# Fitting a minibinder to the loops and helices of PtpB

This site on PtpB, a low molecular weight protein-tyrosine phosphatase from Urinicoccus, poses a problem of mixed chemistry. Leucines lie beside charged side chains, and two tyrosines sit on loops rich in backbone hydrogen-bonding groups. A binder has to cover the nonpolar surface without burying polar groups unpaired.

Target sequence: MNILYICAGNTCRSPMAQYYSQGAFPGDNFRSRGLYGSGGPMSPGALEVLDQDGLDGRGHVSQTLQEEDLAWADWIVPMTRDIQDQLRGLGENKVFGFWDQGGSEIPDPYGGDGTIYQITYDLLKKNIHLMMETLEG

Starting 70-residue binder: QKTLKERQAEDAPEFLARLRREFKENPELASKEKQKALEKALKEVKEMRENGASPEEIIEVVEKFMKKVR

Predicted complex (target, then binder):
Amino acid sequence: MNILYICAGNTCRSPMAQYYSQGAFPGDNFRSRGLYGSGGPMSPGALEVLDQDGLDGRGHVSQTLQEEDLAWADWIVPMTRDIQDQLRGLGENKVFGFWDQGGSEIPDPYGGDGTIYQITYDLLKKNIHLMMETLEG
Amino acid sequence: QKTLKERQAEDAPEFLARLRREFKENPELASKEKQKALEKALKEVKEMRENGASPEEIIEVVEKFMKKVR
């Protein structure tokens, strides 16, 4: 399956989700994008929590979501309801909201310390596993 | 009916307003330079929408702002 994670800036939540998922589910394909990409690297806090899990996010470049990404995806996974709303009318039948399936929104850790990034990363892992059990059964 | 770019451009002021709230709640994000950049971007996006600027032009303003704060 092709799974597309979307957050605000593609420097924290969605790339952590992508890189974790690539390691945990090697049979599936993952992308991450932002509503507005910076062209910059993954945040230091996100890189650190991935490093502790043996994952290297340094190749990541923040990118703005494009129509091609929506077409590529079998499932579109916004980090929050606000992001889902900004995608209204754009592949809504392919949207998986964690909160609709026993999970939760993923708060933005930007500006937080390493503890906040670790909490966010652990929350992402939990929600991703619930989602993949639902999608792959 | 709207394209992705049209949706992004339509929602850009709300997106920036949410970031303004986050800066108020997280003082370390609220450097004077970041606050000035945010207010400039928000004003510019609102004026561009009123003047019928293209979605691509509006998105570019927000992307430049994101590069300064992310």

All structures and binding effects here are computed, and none has been checked by experiment.

The starting binder lays helix 1 across target L90, Q86 and Y36, while helix 3 and the C terminus reach target Y36, T64 and Y110. Each mutant is made from, and compared with, the working design, meaning the best so far. Mutations always belong to the binder.

## The face of helix 1

Variant T3W/Q8W/E22Y, modelled against the target, shows a large loss in predicted affinity. No reliable bound arrangement emerges. Binder Q8 originally hydrogen-bonds to the backbone of target L35 and rests against target Y36, so tryptophan may be too bulky there, but the three mutations cannot be judged separately.

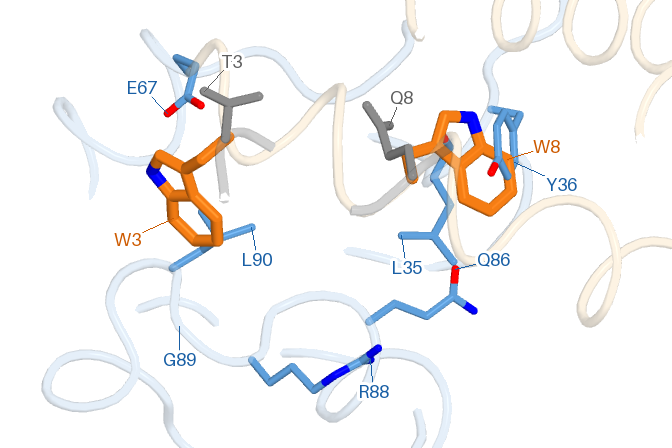
Q8W and T3W overlaid on the earlier pose near target L35, Y36, E67 and L90, with old side chains gray, new ones orange and target residues blue. Dashes in these pictures mark polar contacts in a single prediction; only those that persist from model to model count as bonds in the text.

## The C terminus

Change: R70K. Predicted hold on the target: looser. Binder R70 forms a salt bridge with target D108 and lies against target Y110, whereas lysine only grazes target S38 and Y110. Positive charge alone apparently cannot replace arginine's broad, flat end group.

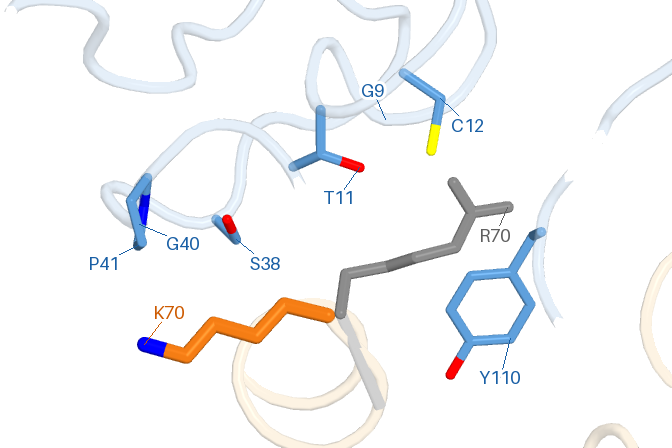
R70K beside target S38 and Y110.

The R70Q mutant is predicted to bind the target better. Glutamine also gives up the salt bridge, but it settles against target S38 and G40 and hydrogen-bonds to target S38 and the P41 backbone. Its neutral amide probably suits this loop by making bonds that lysine does not. R70Q enters the working design.

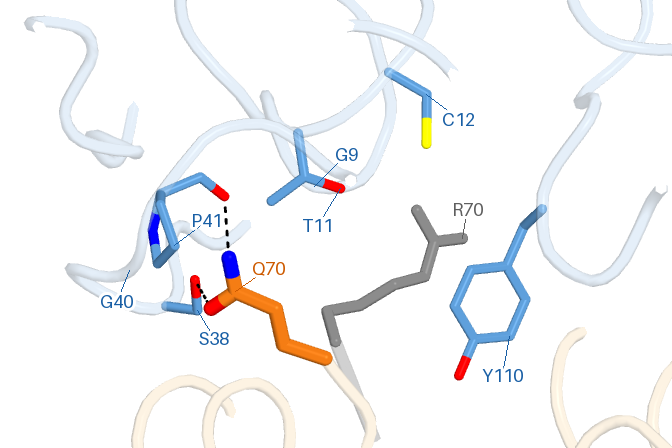
R70Q among target S38, G40, P41 and Y110.

## The N-terminal end and target L90

T3V presumably makes the binder inferior to the working design in predicted binding. Binder T3 skims target E67 and L90, and valine makes fuller contact with that leucine. Binder Q1 and K34 also gain contacts, so the interface does not explain the loss.

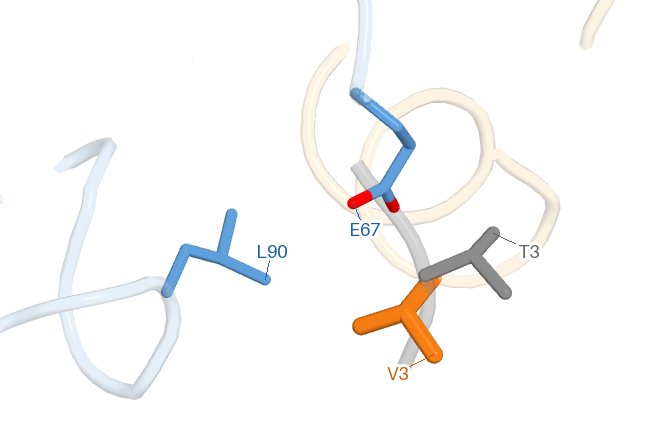
T3V next to target E67 and L90.

Variant L4A/R18Q/F23L suffers a large loss in computed affinity, with no dependable pose. Binder L4 had nestled among target L65, Q66, E67 and L90, binder R18 had formed a salt bridge with target D82, and binder F23 had brushed target Y110. Losing either the leucine's packing or the charge pair could contribute.

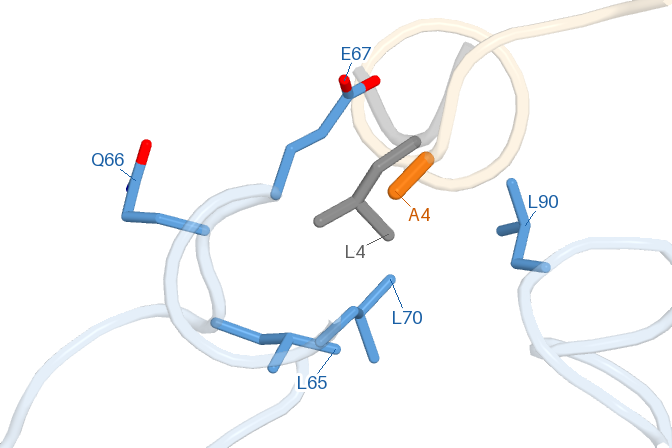
L4A overlaid on the earlier pose among target L65, Q66, E67, L70 and L90.

With L4F, the modelled hold is neither tighter nor looser. Phenylalanine keeps leucine's packing partners and adds target L70, but the backbone hydrogen bond to target E67 disappears, and contacts shift elsewhere. The patch seems to accept a larger hydrophobe without rewarding it. Leucine stays.

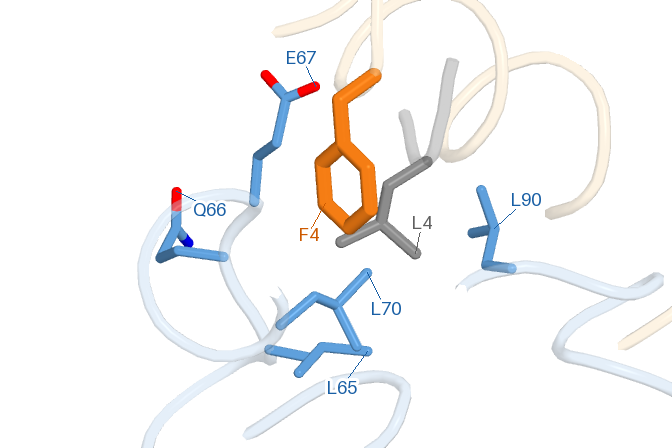
L4F among target L65, Q66, E67, L70 and L90.

The L4T mutant is expected to bind far worse, and it cannot be placed on the target with confidence. Threonine is short, polar and branched close to the backbone. Since leucine and phenylalanine both serve, binder position 4 probably needs nonpolar bulk that reaches target L65 and L90.

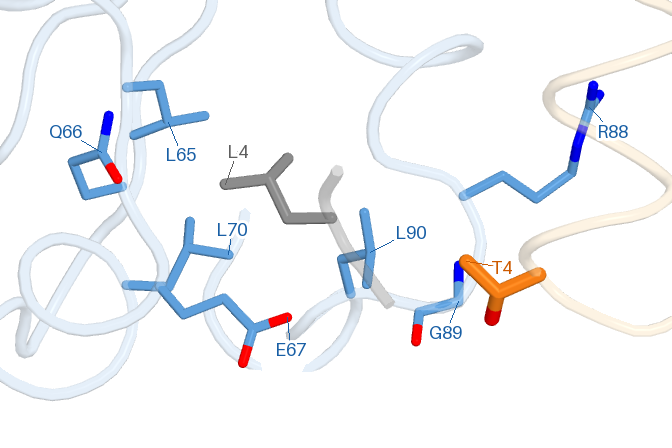
L4T overlaid on the earlier pose near target L65, E67 and L90.

## Along helix 1

In predicted binding, K5E leaves the binder inferior to the working design. Lysine has only a glancing contact with target Q66, and glutamate has no persistent partner. An acid may be unwelcome near target E67, although no contact demonstrates this.

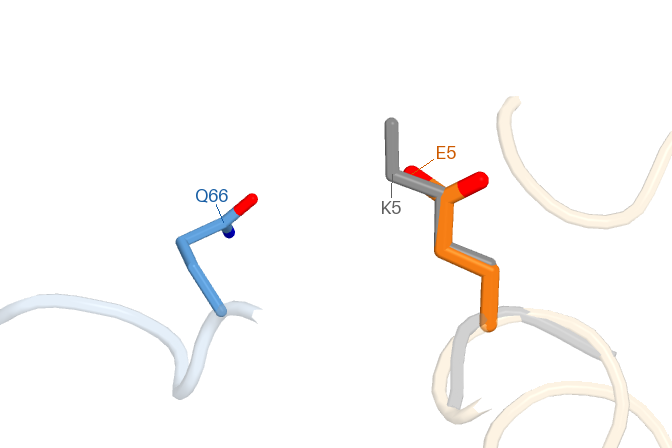
K5E near target Q66.

Variant R7Q/F15W/V69F shows a loss in predicted affinity. Binder Q7 still meets target L90 but lacks arginine's hydrogen bond to the target R88 backbone. Binder W15 keeps the contacts with target A8 and Y36, and binder F69 adds packing against target Y110. Elsewhere, binder Q8 and R18 lose packing. No single mutation can be blamed.

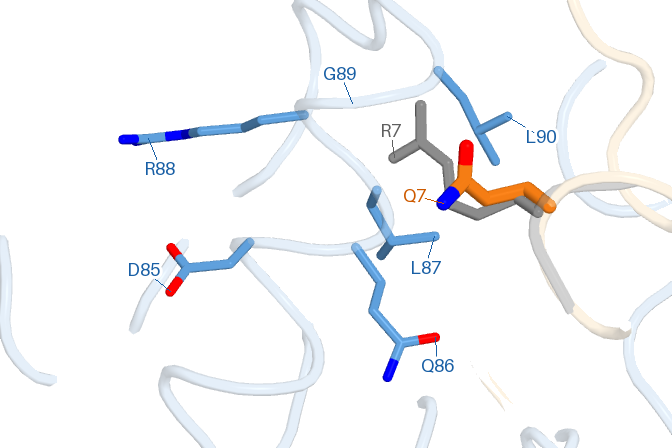
R7Q near target Q86, R88 and L90.

Change: Q8I. Expected hold on the target: looser. Isoleucine lies against target L35 and Y36 and keeps the main-chain hydrogen bond to that tyrosine, but its side chain cannot bond to the target L35 backbone as glutamine's does. Extra nonpolar contact seems a poor exchange for that bond.

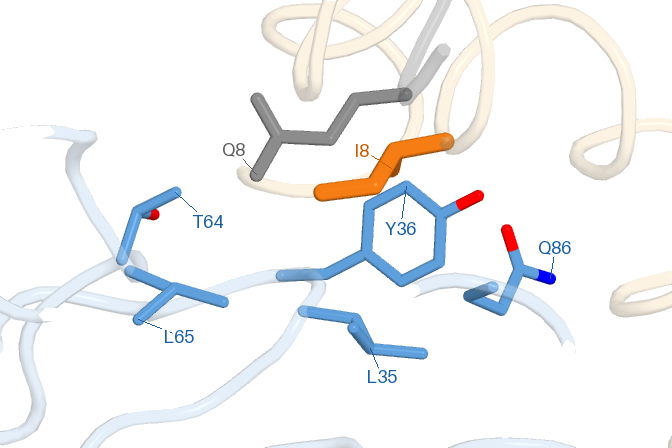
Q8I beside target L35 and Y36.

The D11M mutant binds the target better in the model. Both side chains rest on target Q86, but binder Q8 now hydrogen-bonds to the target L65 backbone, and the backbone of binder A12 bonds to target Y36. Methionine is easier to bury than a charged aspartate, which may let the helix seat more closely. D11M is carried forward with R70Q.

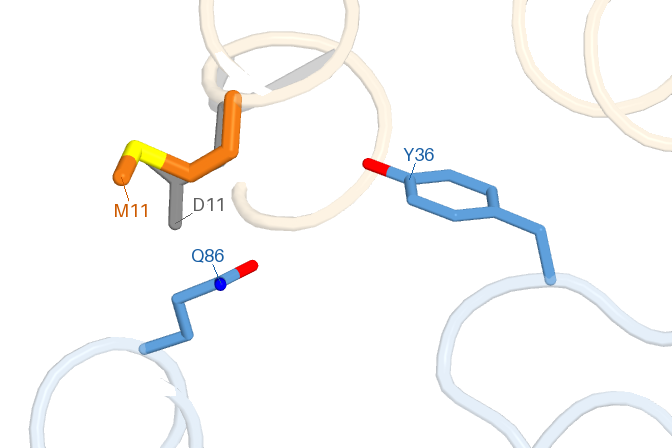
D11M with target Y36 and Q86.

## Around target Y36 and Y110

F23V puts the binder on par with the working design in predicted binding. The phenylalanine only brushes target Y110, and valine makes no lasting contact, suggesting that this ring contributes little to the interface. The mutation is not kept.

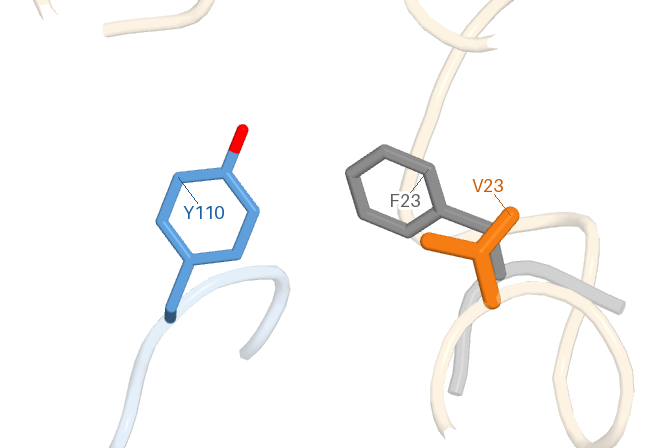
F23V near target Y110.

Variant K5R/A12R/L29P shows a large loss in modelled affinity. The binder adopts a different pose. Its position 12, previously bonded through the backbone to target Y36, now forms a salt bridge with target E67. Its position 29 moves from target Y110 and G111 to target D82, and its R5 finds no stable partner. The new salt bridge apparently cannot make up for the original arrangement.

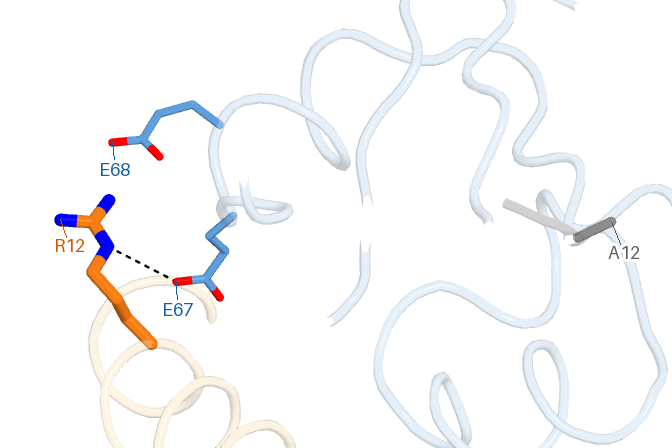
A12R near target E67 and E68, with the old binder overlaid on the new pose.

With A12F, the predicted hold is far looser, and no trustworthy pose remains. The backbone of binder A12 sits close enough to target Y36 to hydrogen-bond, so there is probably no room for a ring. Crowding could also explain the rearrangement in the mutant containing A12R.

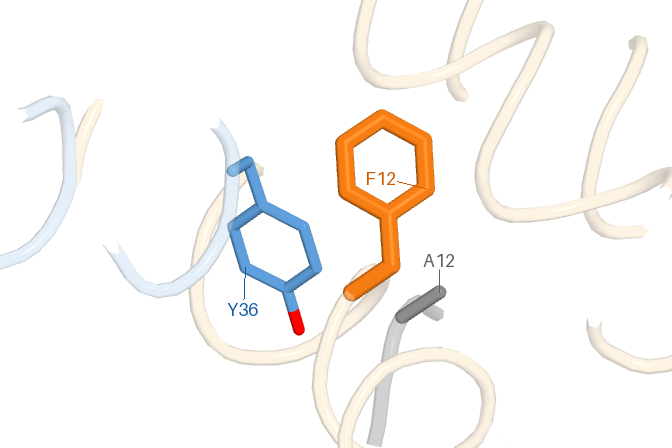
A12F with target Y36.

The E63Q mutant is predicted to bind far worse. Glutamine preserves the hydrogen bond to target T64 and adds contact with target Y36. However, binder A12 and M66 lose their contacts with that tyrosine, and binder Q8 loses its bond to target L65. The carboxylate may help hold this network in register, even without a salt bridge to the target.

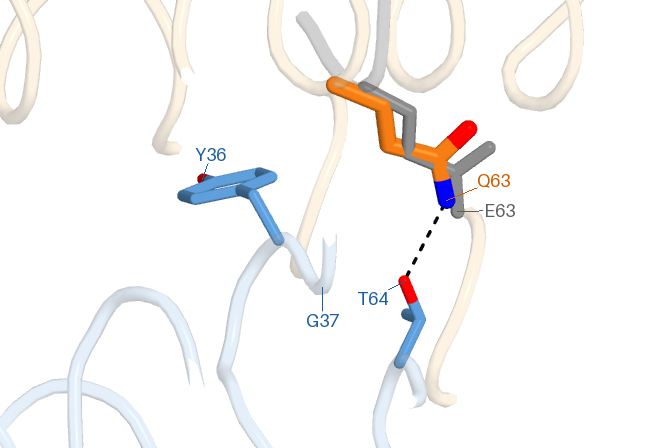
E63Q beside target Y36, G37 and T64.

For binding, F23L is expected to leave the binder level with the working design. Like valine, leucine gives up the faint contact with target Y110 at no apparent cost, which makes it an unlikely cause of the L4A/R18Q/F23L result. Phenylalanine stays.

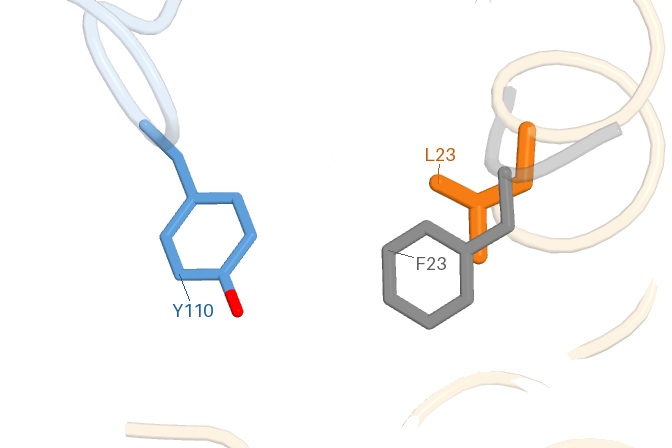
F23L near target Y110.

Variant F15H shows a large drop in computed affinity. Phenylalanine spans target A8 and Y36, whereas histidine touches only the tyrosine. Binder M66 and Q70 also lose packing. The smaller, more polar ring probably fills this nonpolar space poorly.

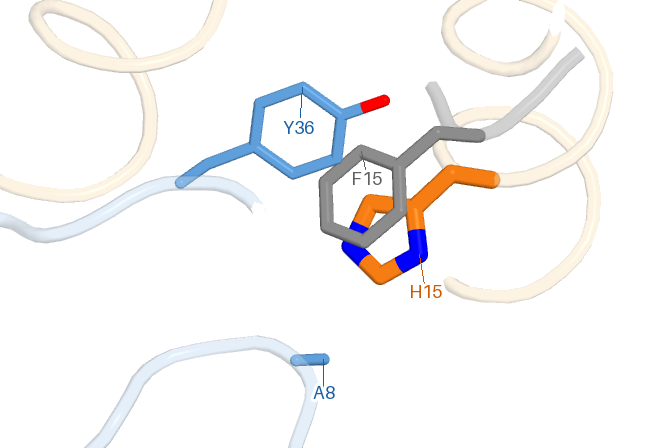
F15H with target A8 and Y36.

## The flanks and center of the interface

Change: R7V/L29I/V62M. Predicted hold on the target: tighter. Binder V7 gives up the hydrogen bond to the target R88 backbone and sits against target Q86 and L90. Binder I29 makes fuller contact with target Y110 and G111, and binder M62 maintains contact with target Y36.

Nearby, binder L4 reaches target L70 but loses its backbone bond to target E67. Binder M11 gains target L35, and binder Q1 bonds to the target L90 backbone. Broader packing plausibly explains the gain, though no mutation is isolated. All three are carried forward.

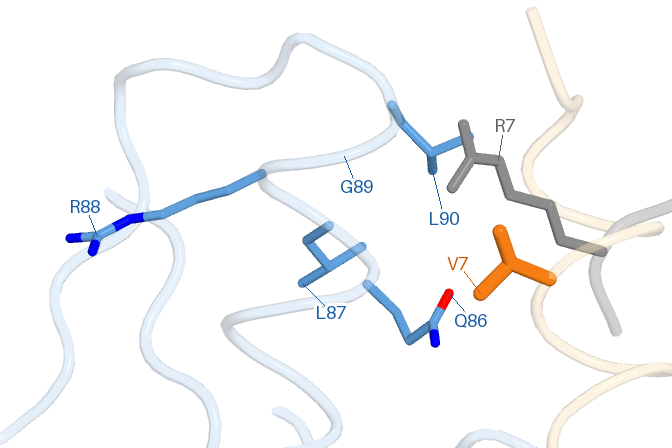
R7V near target Q86, R88 and L90.

The Q8R mutant is predicted to bind far worse. Arginine keeps the bonds to target L35 and Y36 and adds packing against target Y36 and T64, but drops the bond to the target L65 backbone. Binder L4, M11 and A12 lose contacts too, although binder K2 gains some. The long, charged side chain may push helix 1 out of position.

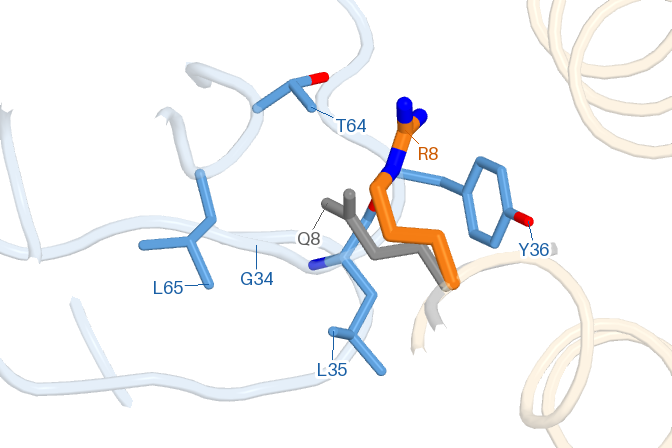
Q8R among target L35, Y36, T64 and L65.

## The whole interface

The best design carries R7V, D11M, L29I, V62M and R70Q. It is predicted to bind far better than the start, with a confidently modelled interface.

Final sequence: QKTLKEVQAEMAPEFLARLRREFKENPEIASKEKQKALEKALKEVKEMRENGASPEEIIEVMEKFMKKVQ

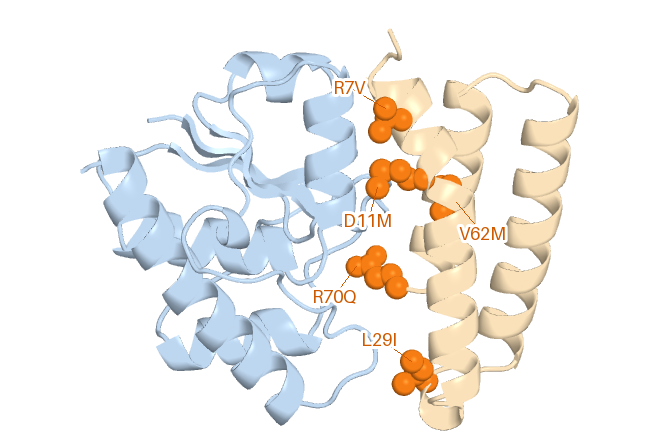
The final complex, with the target pale blue, the binder pale orange and side chains that differ from the start shown as orange spheres.

The predictions favor a binder that surrounds target Y36 and anchors helix 1 beside target L65 and L90. On the binder, that means a large hydrophobe at position 4, glutamine at 8 to bond with the target backbone, methionine over aspartate at 11, a small alanine at 12 and phenylalanine at 15. Glutamate is favored at 63, beside target T64, and glutamine at 70, against the target S38 loop. Binder V7, I29 and M62 are supported only as a set, while position 23 tolerates smaller hydrophobes.

The predictions argue against a short polar residue at binder position 4, isoleucine or arginine at 8, bulk at 12, histidine at 15 and glutamine at 63, as well as T3V, K5E and R70K. They favor added nonpolar contact that leaves the hydrogen bonds around target L35, Y36 and L65 intact.